The site on this DUF2087 domain-containing protein from Pseudomonas posed a mixed chemical problem. Its helices presented leucine, valine and phenylalanine side chains among an arginine and several carboxylates, so a binder had to cover a nonpolar surface while accommodating charged groups that are costly to remove from water.

Target sequence: MNAITQQITQEQRRLAAVNRWFALYDDVERRRDCPSSHHEELLRQADEMDRLGLIDWREWRDLRRLADRGLLKAVAGADYHPCSRLLR

Starting nanobody (VHH) sequence: QLQLVESGGGLVQPGGSLRLSCEASGFNLDKSVNAWYRQAPGKQRELVAFIFRGDFKFYADSVKGRFTISRDNAKNTVYLQMNSLRPEDTAIYYCAKYENNEGEVTPTYWGKGTPVTVSS

Structure prediction before any mutation:
């Protein structure tokens, strides 16, 4: 694999990871039904992308801030439902 | 019908600046993932920058600190502000849009491109 191909693959991996994060972020049913679990998974994915070097520190912070805003909106509504579906 | 029309390219000296525009029609930019790509002669298209919902942005390492992507939802337009331009930034710059598909890494819609030449 030449240097140009390696660079394109790295940028493609970054895009795929961020797209997957936003697909989860856009899952409004999961956010409404289990906002804490949804938020935890968004944070986990952001941390994993940072650990793998797919995003830099400012990008990592921005994704976590978006996740926090989503949680605050979900829990501020009159229809907030604590997630009780994590029983083992 | 979906359209992406780039403009703002041209000839500029090293160290100069250009602002590219990409006007969208047939869809709302604020609900999609939009990107700028570029293609230099003899090379494959490469990512320059993305902008996501919530104005989340990220950049290729080669342009970080020099290029800024932004969006004006009222004009349904994405911009690329290019500062401190170098000869290696010479390329045709393409605006691109992704469909709402999880995990997709290749855009499904492309503009026609706007050429940028950085030369003394």
């Amino acid at each position: 694999m030449n240097a140009i191909t390696q660079q394109i693959t790295q940028e493609q991996r970054r895009l795929a990871a961020v797209n997957r994060w936003f697909a989860l972020y856009d899952d409004v049913e999961r956010r409404r039904d289990c906002p804490s679990s949804h938020h935890e998974e968004l944070l986990r994915q952001a941390d994993e992308m940072d650990r793998l070097g797919l995003i830099d520190w400012r990008e990592w912070r921005d994704l976590r801030r978006l996740a926090d805003r989503g949680l605050l909106k979900a829990v501020a509504g009159a229809d907030y439902h604590p997630c009780s579906r994590l029983l083992r | 019908q979906l359209q992406l029309v780039e403009s703002g390219g041209g000839l500029v000296q090293p160290g100069g600046s250009l602002r590219l525009s990409c006007e969208a029609s047939g869809f709302n930019l604020d609900k999609s993932v939009n990107a700028w790509y570029r293609q230099a002669p003899g090379k494959q298209r490469e990512l320059v920058a993305f902008i996501f919902r919530g104005d989340f942005k990220f950049y290729a390492d080669s342009v970080k600190g020099r290029f800024t992507i932004s969006r004006d939802n009222a004009k349904n337009t994405v911009y690329l502000q290019m500062n401190s331009l170098r000869p290696e930034d010479t390329a045709i710059y393409y605006c691109a849009k992704y469909e709402n598909n999880e995990g997709e890494v290749t855009p499904t819609y492309w503009g026609k491109g706007t050429p940028v030449t950085v030369s003394s």

All structures and outcomes were computed, and none was measured in an assay. Residues were numbered sequentially along each chain, not by an antibody scheme. Each mutant was made from, and compared with, the best design so far, here called the incumbent.

In the starting model, CDR2 supplied much of the interface. Binder F50, F52 and F56 together covered target L15, V18 and F22, and binder R53 formed a salt bridge with target D26. CDR3 and the framework added further contacts.

The first mutation, G54->H, replaced a CDR2 glycine that only grazed target L66. The predicted outcome for binding was an improvement, and the mutant became the incumbent. The histidine lay against target F22 and Y25 and formed a hydrogen bond to target D26. An imidazole probably suited this spot because it offered both a flat face to the aromatic residues and a polar edge to the carboxylate.

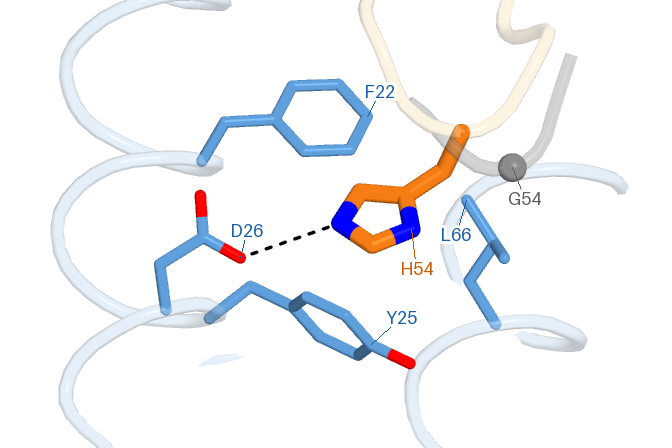
G54->H with target F22, Y25, D26 and L66, showing the old residue in gray, the new one in orange and the target residues in blue. These views use one predicted model apiece and draw its polar contacts as dashes; the text goes by what most predictions agree on, which may be fewer bonds.

D30->S removed a charge from a CDR1 position with no lasting target contact. The mutant's predicted affinity was about the same as that of the incumbent, which stayed in place. The serine did not engage the target either, so the charge here seemed to matter little.

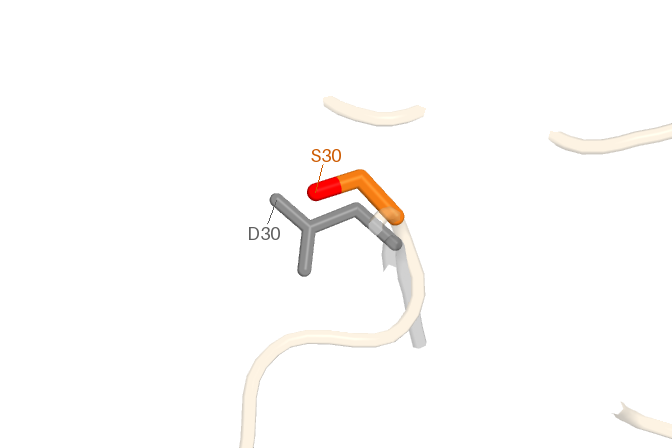
D30->S, with no target residue near enough to be drawn.

F56->I exchanged a CDR2 ring that rested on target V18, F22, E59, D62 and L63 for a branched aliphatic side chain. Carrying it, the binder was predicted to bind worse than the incumbent, and F56 was kept. The isoleucine reached target L66 but lost target V18 and E59. Binder F58 picked up target V18 and I55, while binder H54 lost its contact with target F22 and its hydrogen bond to target D26. The smaller side chain probably filled the space less well and unsettled its neighbors.

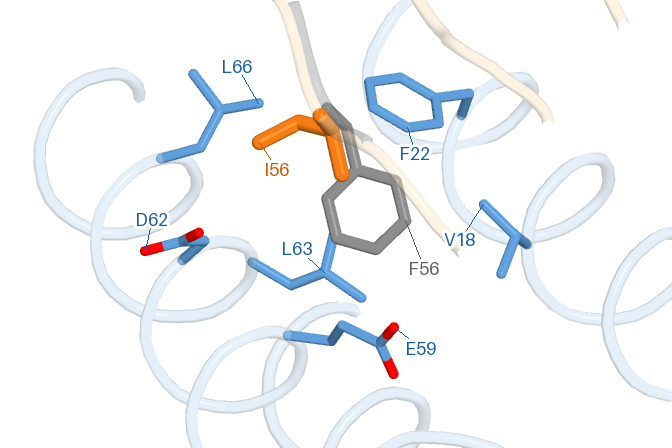
F56->I with target V18, F22, E59, D62, L63 and L66.

Y98->F took the hydroxyl from a CDR3 tyrosine that lay against target L15. The mutation was expected to make little difference to binding and was not retained. The phenylalanine only brushed target L15, and binder H54 lost its hydrogen bond to target D26. Neither the hydroxyl nor that bond appeared essential in this background.

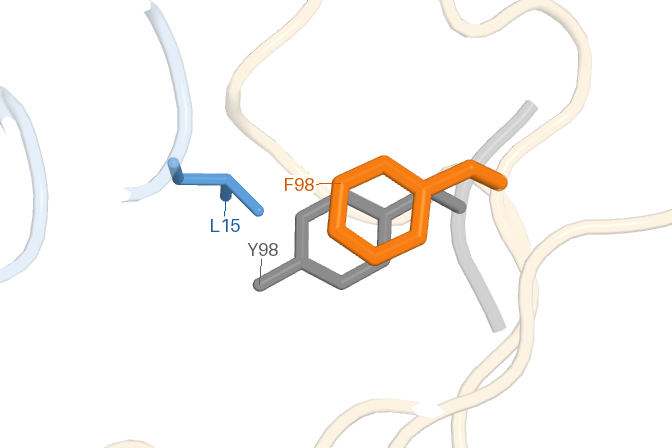
Y98->F with target L15.

V105->I enlarged a CDR3 residue in contact with target Q12 and A16. It was predicted to be roughly neutral for binding, and the valine stayed. The isoleucine sat against target N19 instead, apparently trading one modest contact patch for another.

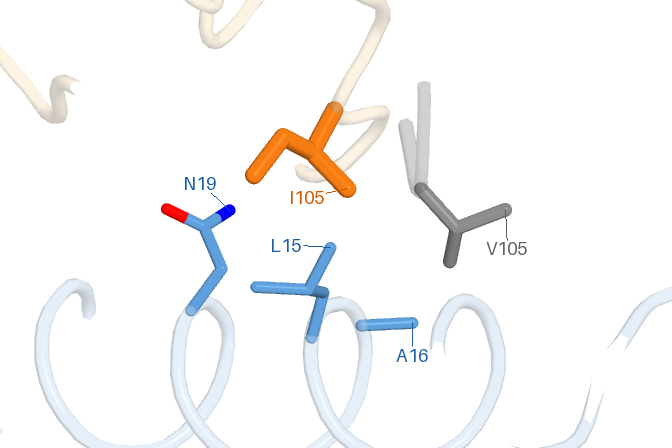
V105->I with target L15, A16 and N19, the earlier binder superimposed on the new pose.

F58->S put a small polar residue in place of a CDR2 ring that pressed on target R14 and E59. Its computed effect on binding was strongly favorable, and the mutant, now carrying G54->H + F58->S, became the incumbent. The serine formed hydrogen bonds with both of those target residues. Elsewhere, binder V33 gained contact with target L15, and binder R53 with target F22. A bulky ring was probably a poor fit beside two charged side chains, and removing it may have let the rest of the binder settle onto the nonpolar surface.

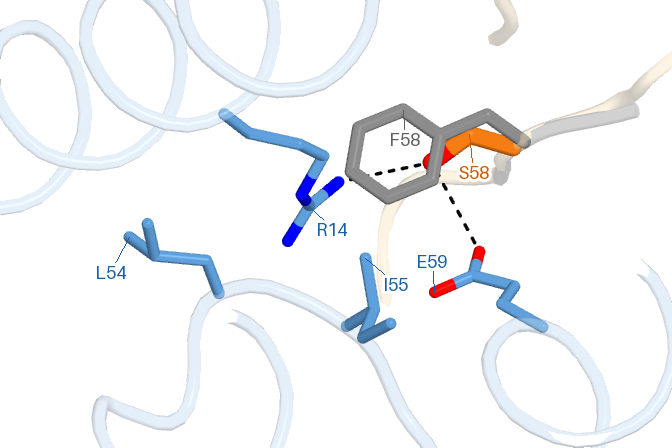
F58->S with target R14, L54, I55 and E59.

E104->N shortened and neutralized a CDR3 residue that, in the incumbent, only skimmed target L15 and N19. The predicted outcome was essentially no change in binding, and E104 was kept. The asparagine made no persistent contact, while binder V105 gained target L15 and A16. The glutamate side chain had probably contributed little.

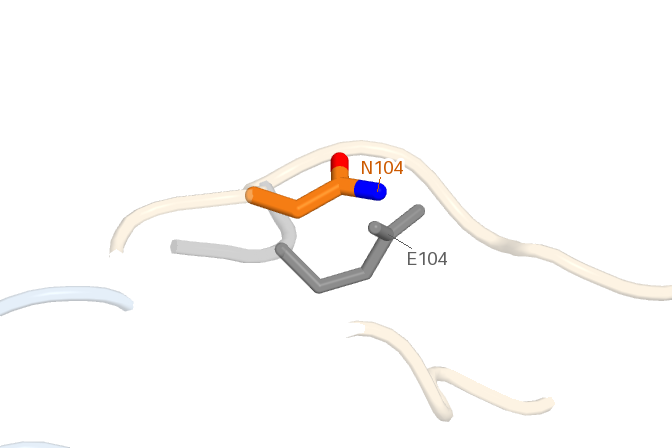
E104->N, with no target residue within drawing range.

F52->M substituted a flexible thioether for a CDR2 ring that covered target L15, V18 and F22. The mutant's modelled affinity was lower than the incumbent's, and it was set aside. The methionine kept all three partners and added target N19. Binder L47, F50 and Y59 also gained contacts, although binder R53 lost target F22. The wider set of contacts did not explain the decline, but a rigid aromatic face may have matched this patch better than a mobile chain.

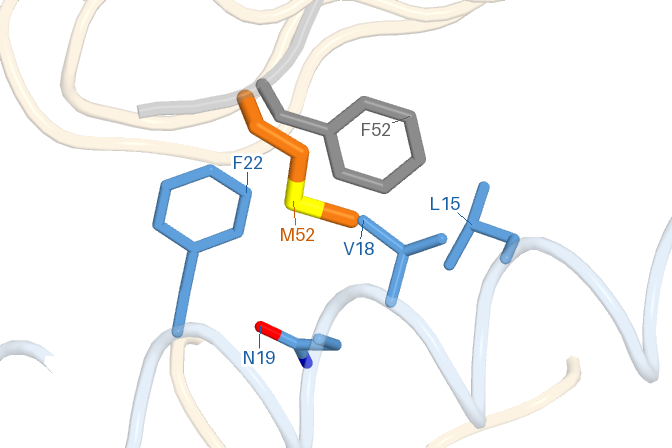
F52->M with target L15, V18, N19 and F22.

L29->V shortened a CDR1 residue that had no stable contact with the target. With this mutation, the binder was predicted to bind less well than the incumbent, so L29 remained. The valine also stayed clear of the target, while binder V33 lost target L15 and binder H54 gained target L66. Any effect was presumably indirect, perhaps through the leucine's support of the CDR1 loop.

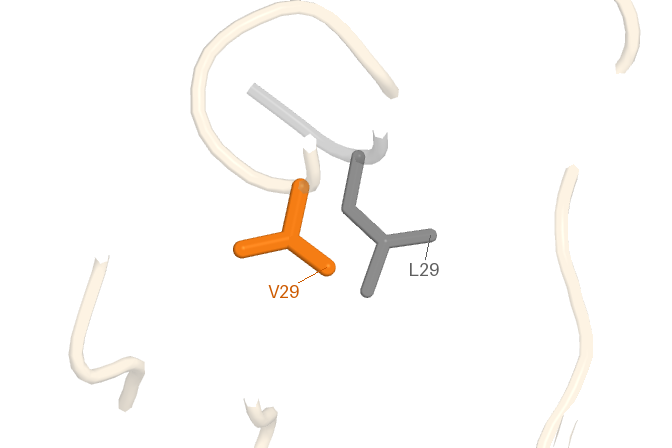
L29->V, with no target residue close enough to appear.

V33->I added a carbon to a CDR1 side chain resting on target L15. The mutation was expected to make binding weaker and was not kept. The isoleucine held target L15 and reached target N19, and binder Y37 gained a hydrogen bond to target E11. These gains left the result unexplained, although the extra bulk may have hindered close approach to the helix.

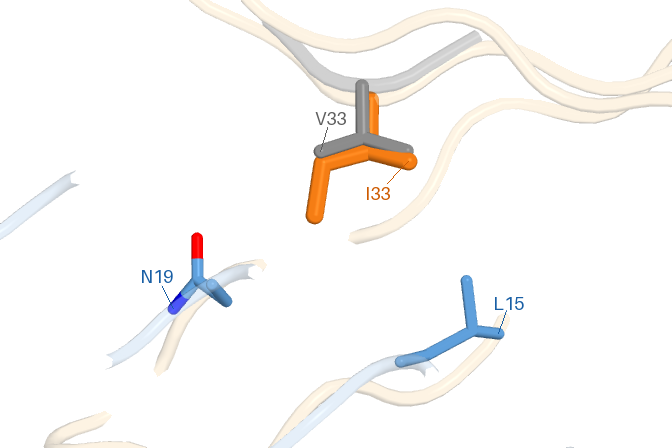
V33->I with target L15 and N19.

Y98->G removed the whole CDR3 side chain that lay against target L15. It was predicted to be strongly detrimental to binding, and the incumbent stood. The glycine made no lasting contact, and binder V33, R53 and V105 lost target L15, F22 and Q12, respectively. New contacts with target N19 and L66 evidently did not compensate. Since phenylalanine had been tolerated, the ring probably mattered, perhaps by bracing CDR3 as much as by touching the target.

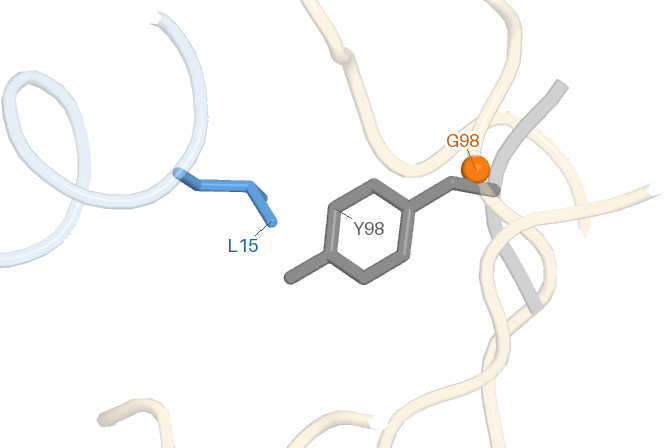
Y98->G with target L15.

S58->T added a methyl group to the CDR2 serine that was hydrogen-bonded to target R14 and E59. Its computed effect on binding was negligible, and the serine was retained. The threonine touched both residues without those hydrogen bonds. This suggested that the earlier gain at position 58 owed more to losing the ring than to the serine's particular bonds.

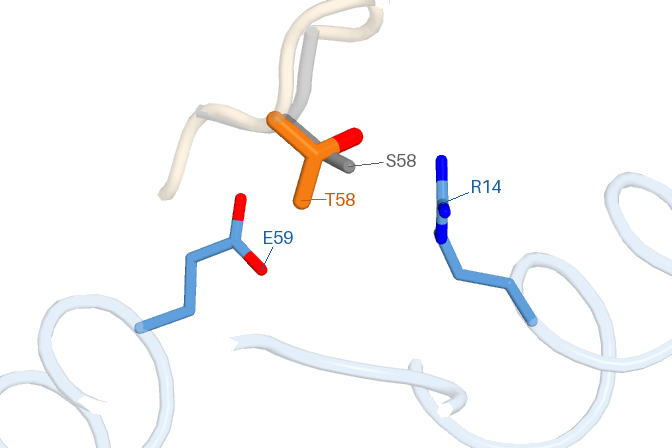
S58->T with target R14 and E59.

N101->S altered a CDR3 residue in glancing contact with target N19. The predicted outcome was no appreciable change in binding, so the incumbent was kept. The serine had no consistent partner on the target, and the lost contact had probably been too marginal to matter.

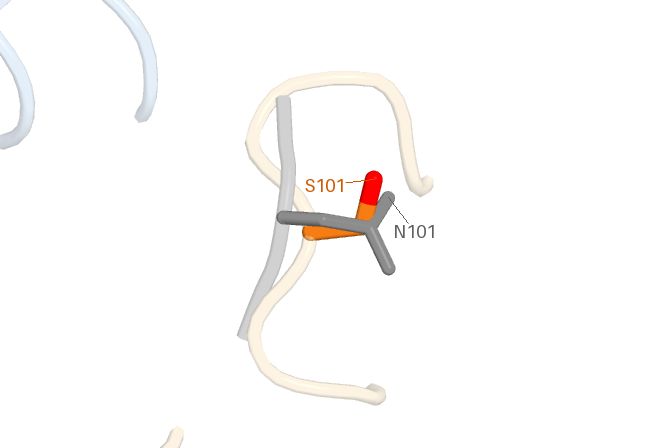
N101->S, with no target residue near enough to be shown.

V33->G deleted the CDR1 side chain that rested on target L15. The mutant's computed affinity roughly matched the incumbent's, and V33 stayed. The glycine did not engage the target, and binder F52 and V105 lost target L15 and Q12, respectively. In exchange, binder Y37 lay against target E11 and hydrogen-bonded to it, and binder F50 reached target V18. Taken with the isoleucine result, this suggested that position 33 had an upper size limit but that its own contact was replaceable.

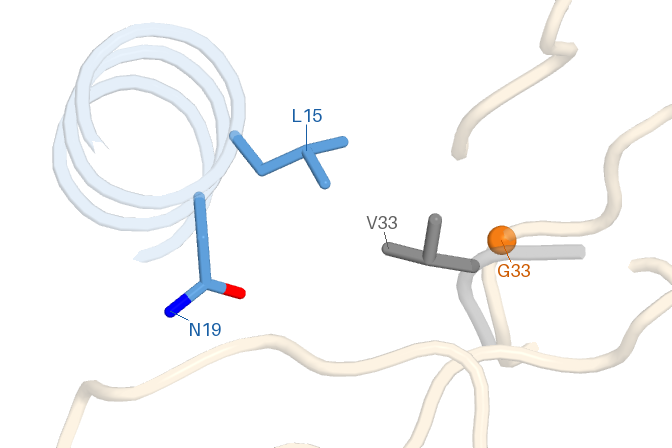
V33->G with target L15 and N19.

H54->N placed an amide where the CDR2 imidazole had touched target F22, Y25 and D26 and hydrogen-bonded to the last of these. Carrying it, the binder was predicted to bind far worse than the incumbent, and H54 was kept. The asparagine contacted only target L66, the residue that the original glycine had grazed. Binder V33 lost target L15, despite gains at binder L47, F50 and Y59. Polarity alone thus seemed insufficient, and the ring was probably needed to engage the target's aromatic pair.

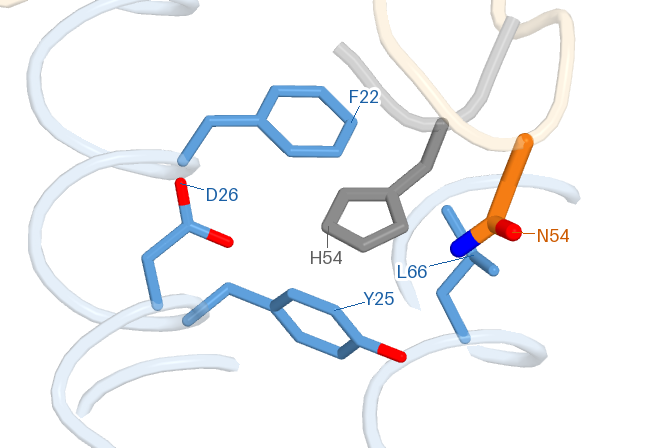
H54->N with target F22, Y25, D26 and L66.

S58->Y replaced the serine bonded to target R14 and E59 with a hydroxyl-bearing ring. It was predicted to be highly detrimental to binding and was discarded. The tyrosine lay against both residues and still hydrogen-bonded to target R14. However, binder V33 and R53 lost the contacts that had appeared with the serine, and binder V105 lost target Q12. Both aromatic residues had now fared poorly relative to serine, whereas threonine had not, pointing to size as the likely constraint.

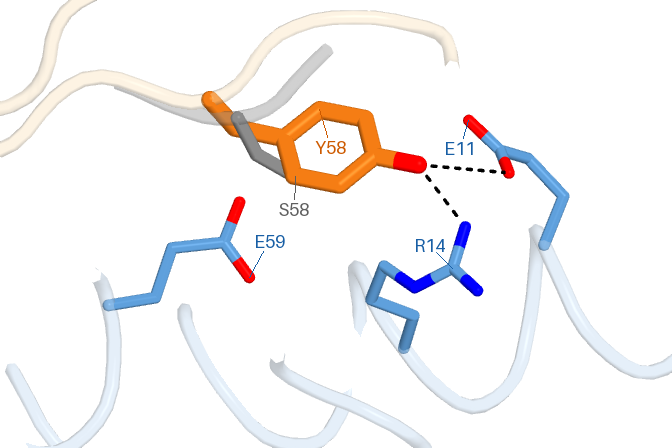
S58->Y with target E11, R14 and E59.

F56->W enlarged the CDR2 ring seated among target V18, F22, E59, D62 and L63. The mutation was expected to weaken binding and was not adopted. The tryptophan kept those partners, added target I55 and L66, and hydrogen-bonded to the backbone of target E59. Meanwhile, binder V33 lost target L15 and binder R53 lost target F22, so the larger ring may have displaced its neighbors. With isoleucine also disfavored, phenylalanine appeared to be the closest fit of the three.

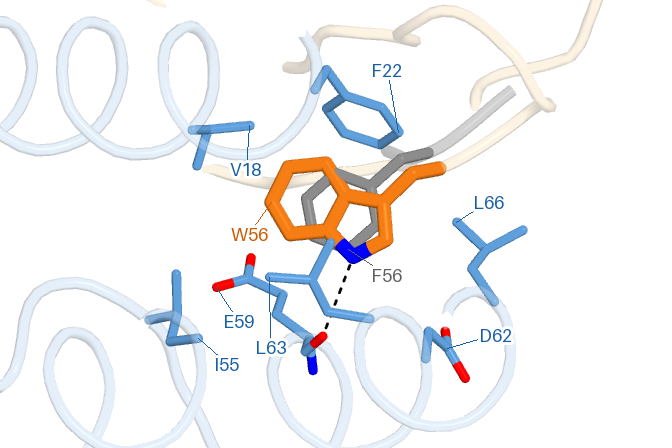
F56->W with target V18, F22, I55, E59, D62, L63 and L66.

The best design overall carried G54->H + F58->S. It was predicted to bind far better than the starting nanobody, and its interface was modelled with moderate confidence.

Final sequence: QLQLVESGGGLVQPGGSLRLSCEASGFNLDKSVNAWYRQAPGKQRELVAFIFRHDFKSYADSVKGRFTISRDNAKNTVYLQMNSLRPEDTAIYYCAKYENNEGEVTPTYWGKGTPVTVSS

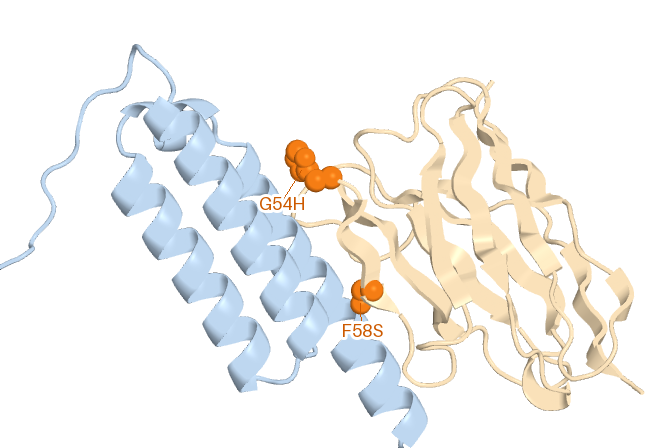
The final complex, with the target in pale blue, the binder in pale orange and the side chains introduced by G54->H + F58->S as orange spheres.

The predictions favored a binder that covered target L15, V18 and F22 with well-fitted rings, mainly from CDR2. On the binder, this meant phenylalanine at 52 and 56, histidine at 54 facing target F22, Y25 and D26, and tyrosine or phenylalanine at 98 in CDR3. Beside target R14 and E59, they favored a small polar residue, serine or threonine, at binder position 58. Salt bridges from binder R53 to target D26 and from binder K64 to target D56 were present in the final model but were not tested.

The substitutions tried at binder positions 30, 101, 104 and 105 made little predicted difference. The predictions disfavored an aromatic residue at 58, loss of the ring at 52, 54, 56 or 98, enlargement at 33 or 56, and valine in place of L29. Several mutants gained contacts yet were predicted to bind worse, so fit across the whole interface appeared to count for more than the reach of any one side chain.